Designing a minibinder against an archease domain-containing protein

How can a small helical protein grip a surface where charged side chains crowd around a few nonpolar ones? Covering a charged group strips away its water, a cost that usually has to be repaid with a salt bridge or hydrogen bond. This is the problem posed by a site on the archease domain-containing protein from Bacteria division TA06. All structures and binding effects described here are computed, not measured.

Target sequence: MGSYEVLEHTADLSLTIHGTTLEDLFATAARAMFECLVDIGSISASVEMDIHVVNGDEGVEELLVEWLRELLYRLATDEMLFCRFDIGRLSDREVVARCAGELVDPERHRLRTEIKSVTYHDLEVRQEPRGWVAHVLFDI

Starting binder sequence: MTKEDLAEVREATLELVRTYHKAVGNQLTLEARDFLTGVFRDARNIFMDNGGPAEWKSLRAELKAIIQ

A model of the two together, with the target as the first chain:
């Protein structure tokens, strides 16, 4: 009988994120994602934008992915880099946030890597005695 | 890539997004968001590499107009 191997042609980026509250977890996940993309210290918080994500009925893990994907969508379509994430309201169905950042400037912002997607692979959000932990995999 | 080739890719990209947006409407499902993220990312790479910042900025504005 034959066999085969699957060869990895791009690296995945796996993160473990910790937050003291669920809101802190979501903000920290967003900050971590942008730090993977660019030196977040190079981003000026000169433009503010309201972000509202509604997840019909899938729960907090799916909401986290949708939150991160919305930010990635804004980067792709509006060329907005974010560096501040103020979560105003968060439930298992909804994130309401005010985010700050600026338009990409190729002379000041040097992109480190490209994130193709935020995946559901091994996705987990867990409450622990000292706060919250999430595991997220980015396709790069 | 020739200037004529880039113009053809530009028009094909716009038509792809127009057709997609007409099919799915204004409701941004998770799948629609991922698709558009990919299209904008790939178009940026092609047009920055072959046309430059002004060419990409022009295309991005037209793409944005379609999906708003």
């Amino acid at each position: 009988m034959g066999s085969y191997e699957v060869l990895e042609h791009t690296a995945d980026l796996s993160l473990t994120i910790h937050g003291t509250t669920l809101e802190d977890l979501f903000a920290t996940a967003a900050r971590a994602m942008f730090e993977c993309l660019v030196d977040i210290g190079s981003i000026s918080a000169s433009v503010e934008m309201d972000i509202h994500v509604v997840n019909g009925d899938e729960g907090v893990e799916e909401l986290l992915v949708e939150w991160l994907r919305e930010l990635l969508y804004r980067l792709a379509t509006d060329e907005m880099l974010f560096c501040r994430f103020d979560i105003g309201r968060l439930s298992d169905r909804e994130v309401v946030a005010r985010c700050a950042g600026e338009l990409v400037d190729p002379e000041r912002h040097r992109l480190r890597t490209e994130i193709k997607s935020v995946t559901y692979h091994d996705l987990e959000v867990r409450q622990e005695p000292r706060g919250w932990v999430a595991h997220v995999l980015f396709d790069i | 890539m020739t200037k004529e080739d880039l113009a053809e890719v530009r028009e094909a990209t716009l038509e792809l997004v127009r057709t997609y947006h007409k099919a799915v409407g204004n409701q941004l499902t998770l799948e629609a968001r991922d698709f558009l993220t990919g299209v904008f990312r790939d178009a940026r790479n092609i047009f920055m590499d072959n046309g430059g910042p002004a060419e990409w900025k022009s295309l991005r504005a037209e793409l944005k107009a379609i999906i708003q």

At the start, binder helix 2 lies against the target helix bearing Glu66, Arg69, Glu70, Tyr73, Ala76 and Thr77, and also reaches the target's Glu114 and Lys116. Binder helix 3 meets the target's Asp78 and Glu79. Every substitution is in the binder, and each variant is made from and compared with the best design so far, called the reference.

1. What does F40L do in helix 2? Predicted binding is weaker. Leucine still rests against the target's Ala76 and Thr77, as phenylalanine does, but contacts shift elsewhere: binder Leu28 and Leu36 leave target Tyr73, while binder Thr37 meets it. The larger ring may seat the helix better. The starting design remains the reference.

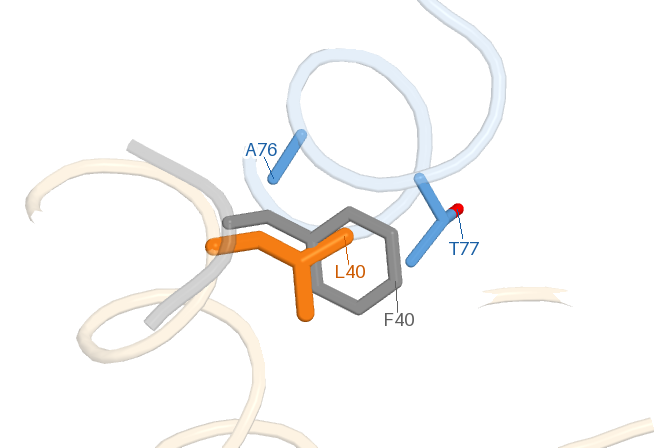
F40L is shown beside target Ala76 and Thr77, with the old side chain in gray, the new one in orange and target residues in blue. Here and below, any dashes link polar atoms that lie close in one sampled model; the description keeps to bonds found in a majority of the models.

2. How does D34I, also in helix 2, fare? It is expected to reduce affinity and is not kept. Binder Asp34 lies against target Arg69 and forms a salt bridge with it. Isoleucine preserves the packing but offers no polar partner in return for the lost bridge, which probably accounts for the decline.

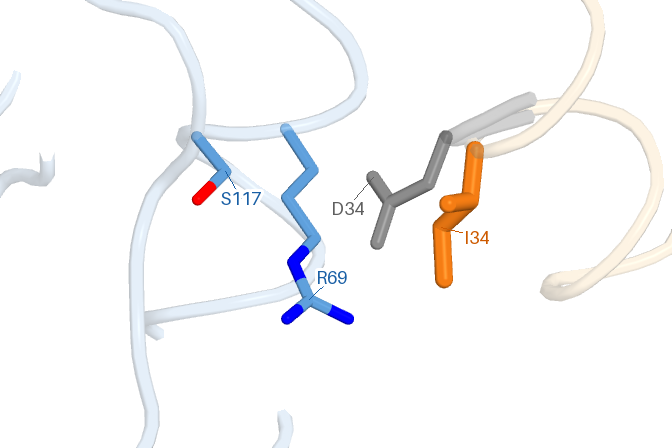
D34I is shown with target Arg69 and Ser117.

3. What follows from L30Q, a turn earlier in that helix? Predicted binding is improved. Binder Leu30 touches the target's Glu66, Arg69 and Tyr120, whereas glutamine touches only Glu66. The contacts alone do not explain the gain, though a polar side chain may suit these charged surroundings better. This variant becomes the reference.

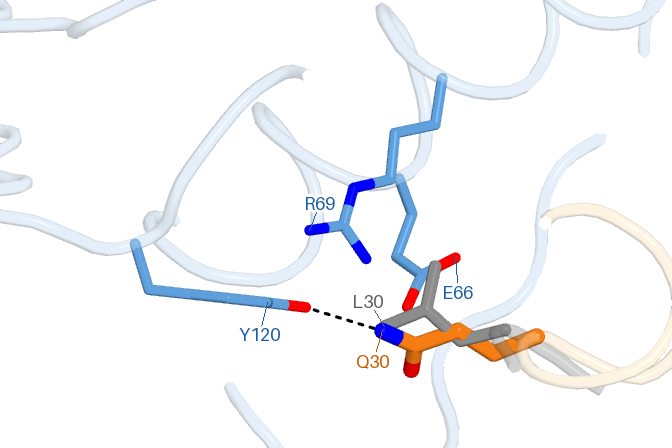
L30Q is shown with target Glu66, Arg69 and Tyr120.

4. What happens with R33Q+T37L in helix 2? The modelled interaction gets much weaker, and the pair is dropped. Binder Gln33 stays against target Tyr73 but replaces arginine's salt bridge to target Glu70 with a hydrogen bond. Binder Leu37 keeps threonine's contact with Tyr73 and adds target Leu72. Either the lost charge or the added bulk could be responsible.

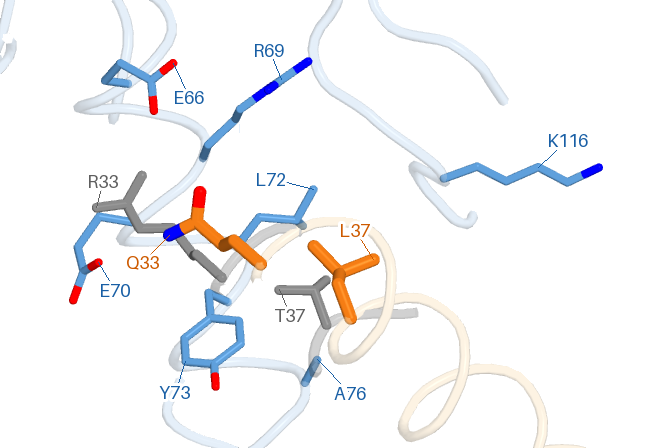
R33Q+T37L is shown with target residues including Glu70, Leu72 and Tyr73.

5. What is the effect of W56D in helix 3? Predicted binding is greatly reduced. Binder Trp56 donates a hydrogen bond to target Glu79, while aspartate puts a negative charge beside that carboxylate. Repulsion probably compounds the loss of the bond and the large ring, so tryptophan stays.

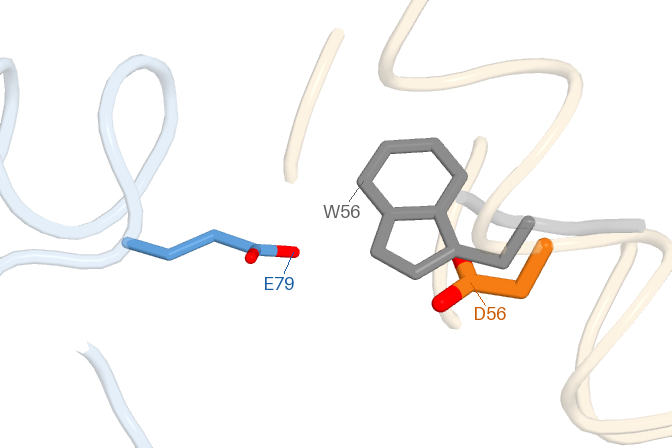
W56D is shown with target Glu79.

6. How does the design respond to R44Y in helix 2? This substitution is expected to hurt badly and is not kept. Binder Arg44 only grazes target Glu79 in the reference, although the two form a salt bridge in the starting design. The variant cannot be placed reliably on the target, so tyrosine's contacts are unknown. Losing positive charge near Glu79 is a tentative explanation.

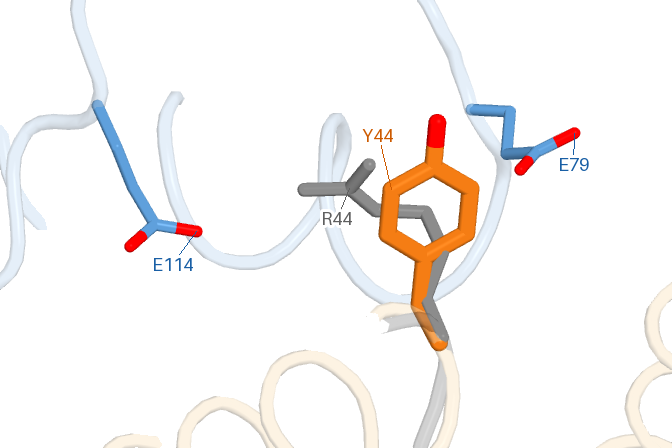
R44Y is laid onto the earlier design's pose, with target Glu79 and Glu114.

7. What about W56H? Predicted binding is reduced, leaving the reference as it is. Histidine scarcely reaches target Glu79, to which tryptophan hydrogen-bonds, and binder Arg60 loses its bond to the backbone of target Thr77. The penalty is smaller than with aspartate, plausibly because histidine brings no negative charge.

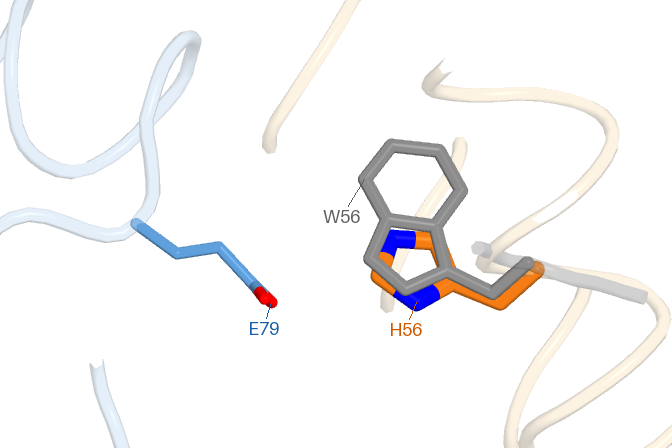
W56H is shown with target Glu79.

8. What does R60A+K64H do in helix 3? Predicted binding is far weaker. Binder Arg60 lies against target Glu79, forms a salt bridge with it and hydrogen-bonds to the backbone of target Thr77, while alanine makes no lasting contact. Binder His64 trades lysine's salt bridge to target Asp78 for a hydrogen bond. Loosening the hold on both acids is the likely cause, though the shares cannot be separated. Neither substitution is kept.

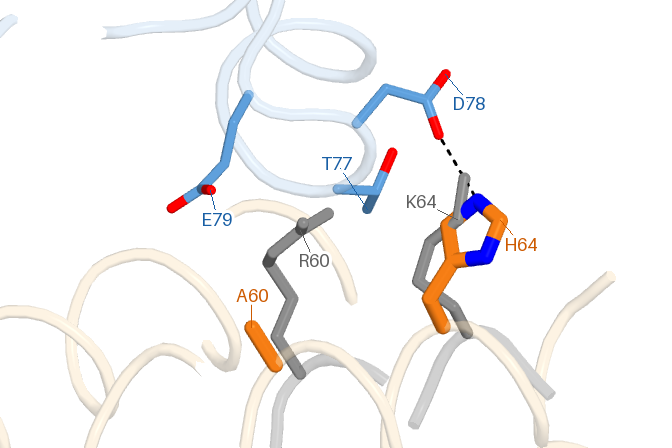
R60A+K64H is shown with target Thr77, Asp78 and Glu79.

9. Where does F40T lead? It is expected to reduce affinity sharply. Binder Phe40 covers the target's Ala76 and Thr77, but the threonine variant has no trustworthy bound arrangement to compare. Taken with F40L, the result suggests that this patch needs a large nonpolar partner, and threonine is also a poorer helix former. Phenylalanine stays.

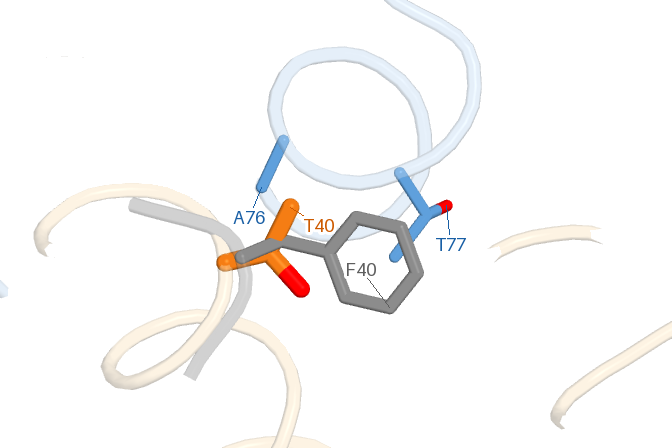
F40T is shown with target Ala76 and Thr77.

10. What comes of K57Q in helix 3? The modelled interaction gets stronger. Binder Lys57 has no persistent contact with the target, whereas glutamine hydrogen-bonds to target Glu79. A well-placed neutral donor seems to be worth more here than an unpaired positive charge, even though binder Arg33 loses some packing against target Glu70. The reference now carries L30Q+K57Q.

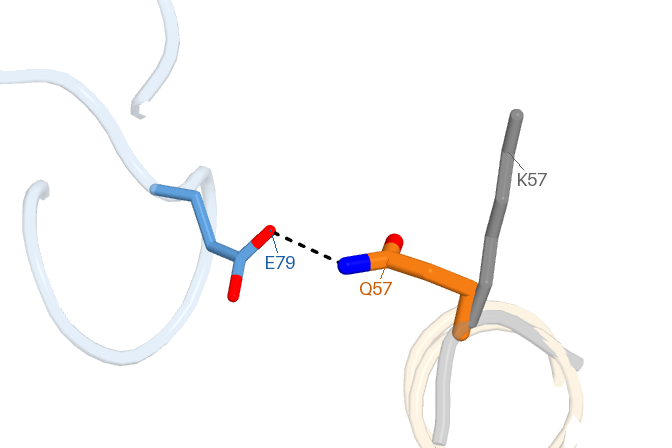
K57Q is shown with target Glu79.

11. How does R60L compare with this reference? Predicted binding is essentially unchanged, and arginine is retained. Leucine gives up the salt bridge to target Glu79 and the hydrogen bond to the backbone of target Thr77, but still leans on Glu79, while binder Lys64 gains contact with Thr77. Packing may offset the lost bonds, particularly as Glu79 has other polar partners.

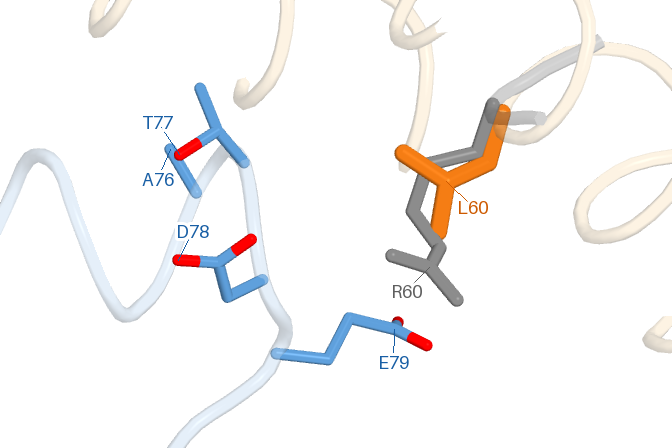
R60L is shown with target Ala76, Thr77, Asp78 and Glu79.

12. And R60S, at the same position? This one is expected to hurt and is set aside. Serine makes neither of arginine's bonds and hardly meets target Glu79. The salt bridges from binder Arg44 to target Glu79 and from binder Lys64 to target Asp78 also disappear. A side chain this small may leave the neighboring interactions without support.

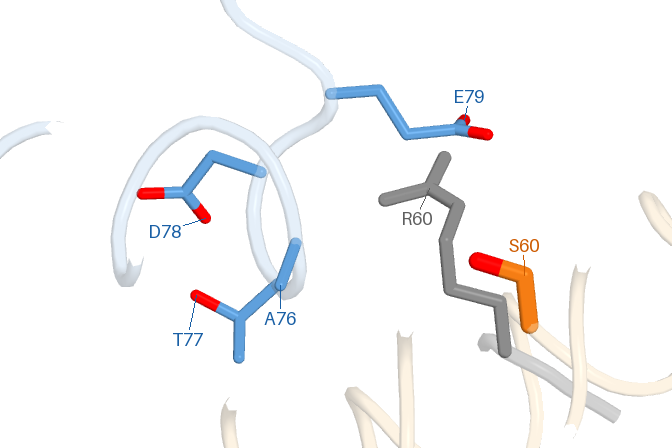
R60S is shown with target Ala76, Thr77, Asp78 and Glu79.

13. What does R60M give? The modelled interaction gets weaker, so arginine again stays. Like leucine, methionine lies against target Glu79 without arginine's salt bridge or backbone hydrogen bond. The contacts do not explain why it fares worse than leucine, although its more flexible chain may cost more to hold in place.

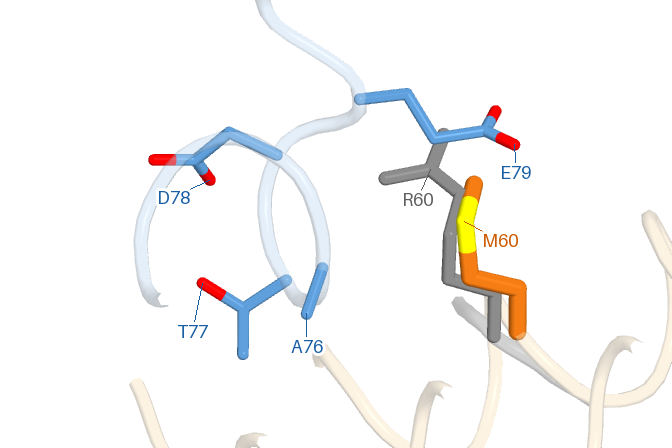
R60M is shown with target Ala76, Thr77, Asp78 and Glu79.

14. What is the result of Q30H+D34Y in helix 2? The pair is expected to enhance affinity. Binder His30 keeps glutamine's contact with target Glu66 and adds a hydrogen bond to the backbone of target Val54. Binder Tyr34 loses aspartate's salt bridge to target Arg69 but still rests against that residue, and it both touches and hydrogen-bonds to target Ser117. Unlike D34I, this variant replaces the bridge with new polar contacts, which may explain the gain, though neither substitution can be credited alone. Both join K57Q in the new reference.

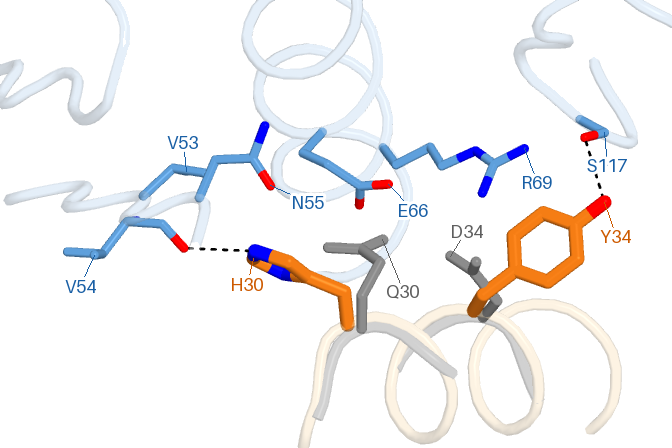
Q30H+D34Y is shown with target residues including Val54, Glu66, Arg69 and Ser117.

15. What does R33K change? Predicted binding stays about the same, and the reference stands. Lysine preserves the salt bridge to target Glu70 and the contact with target Tyr73. It also packs against Glu70 and avoids arginine's close approach to the like-charged target Arg74, without evident net benefit. Either basic side chain appears to serve.

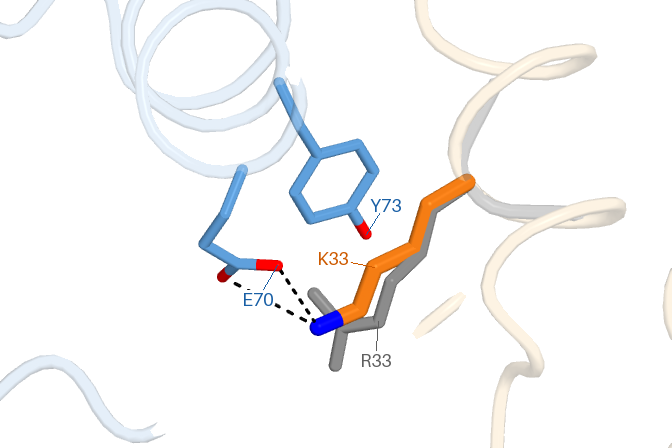
R33K is shown with target Glu70 and Tyr73.

16. How about R33F? Predicted binding is much weaker, and the variant is dropped. Phenylalanine touches the target's Arg69, Leu72, Tyr73 and Ser117 but cannot make arginine's salt bridge to target Glu70. Binder His30 also shifts from target Val54 and Glu66 to Arg69, which binder Tyr34 no longer touches. The broader packing apparently cannot repay the lost charge pair and the disturbed neighbors.

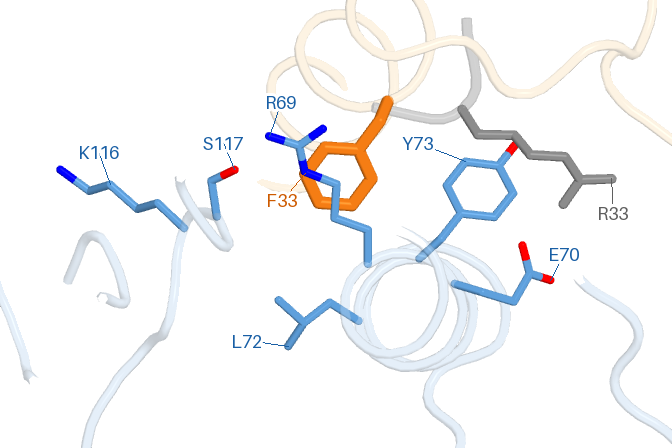
R33F is shown with target residues including Arg69, Glu70, Leu72, Tyr73 and Ser117.

17. What happens with R41M in helix 2? The modelled interaction holds roughly steady. Binder Arg41 lies along the target's Glu114 and Lys116 and hydrogen-bonds to the latter's backbone. Methionine instead nestles against the target's Leu72, Ala76 and Lys116. Nonpolar contact seems to balance the lost bond, and the reference keeps arginine.

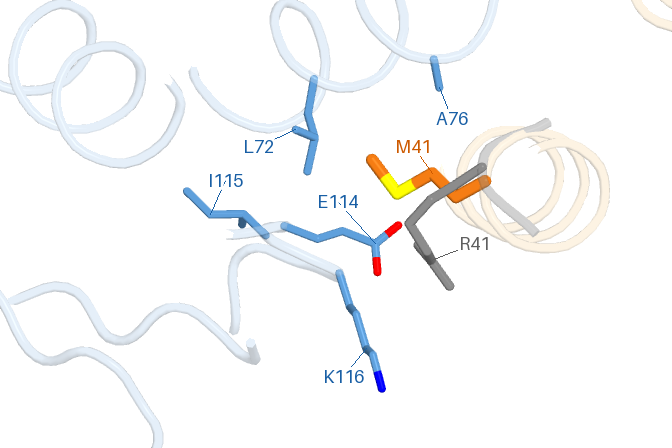
R41M is shown with target residues including Leu72, Ala76, Glu114 and Lys116.

18. How does K64R fare in helix 3? It is expected to leave affinity about where it is, so lysine remains. Arginine maintains the salt bridge to target Asp78 and adds contact with target Thr77. The shared positive charge probably matters more than the extra packing.

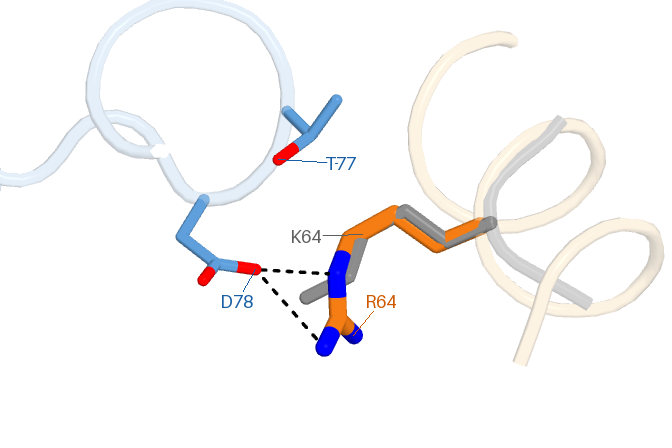
K64R is shown with target Thr77 and Asp78.

19. What does R44E+R60K do across helices 2 and 3? Predicted binding is greatly reduced, and neither substitution is kept. Binder Glu44 loses arginine's salt bridge to target Glu79 and finds no stable partner on the target. Binder Lys60 keeps a bridge to Glu79 but not the bond to the backbone of target Thr77, and binder Trp56 also lets go of Glu79. Charge reversal near this acid is a plausible cause, consistent with R44Y, but the variant does not isolate it.

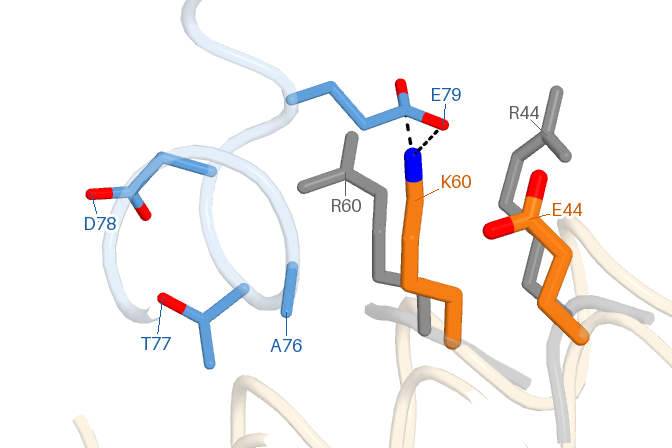
R44E+R60K is shown with target Ala76, Thr77, Asp78 and Glu79.

Which design is best overall? It is variant 14, which differs from the start by L30H+D34Y+K57Q. Its predicted binding is far stronger than that of the starting design, and its interface is modelled with confidence.

Final binder sequence: MTKEDLAEVREATLELVRTYHKAVGNQLTHEARYFLTGVFRDARNIFMDNGGPAEWQSLRAELKAIIQ

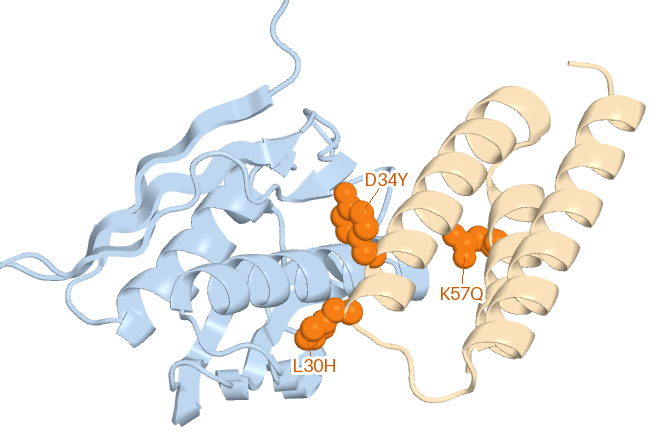
The whole final complex is shown with the target in pale blue, the binder in pale orange and the side chains that differ from the start as orange spheres.

What does this target want from a binder? The predictions favor a compact packed center with polar contacts on either side. In the center, binder Phe40 supplies a large ring over target Ala76 and Thr77, and binder Thr37 meets target Leu72 and Tyr73. On one side, they favor arginine or lysine at binder position 33 to pair with target Glu70, along with binder His30 and Tyr34 together, which hydrogen-bond to the target's Val54 backbone and Ser117.

On the other side, the predictions favor surrounding target Glu79 with hydrogen-bond donors and positive charge, supplied by binder Arg44, Trp56, Gln57 and Arg60, and pairing target Asp78 with lysine or arginine at binder position 64. Some bonds are replaceable, since leucine at binder position 60 and methionine at 41 are each tolerated. The binder changes to avoid, by these predictions, are shrinking Phe40 or Trp56, placing acids near target Glu79, removing the positive charge at 33 or 44, and using isoleucine at 34 or serine or methionine at 60.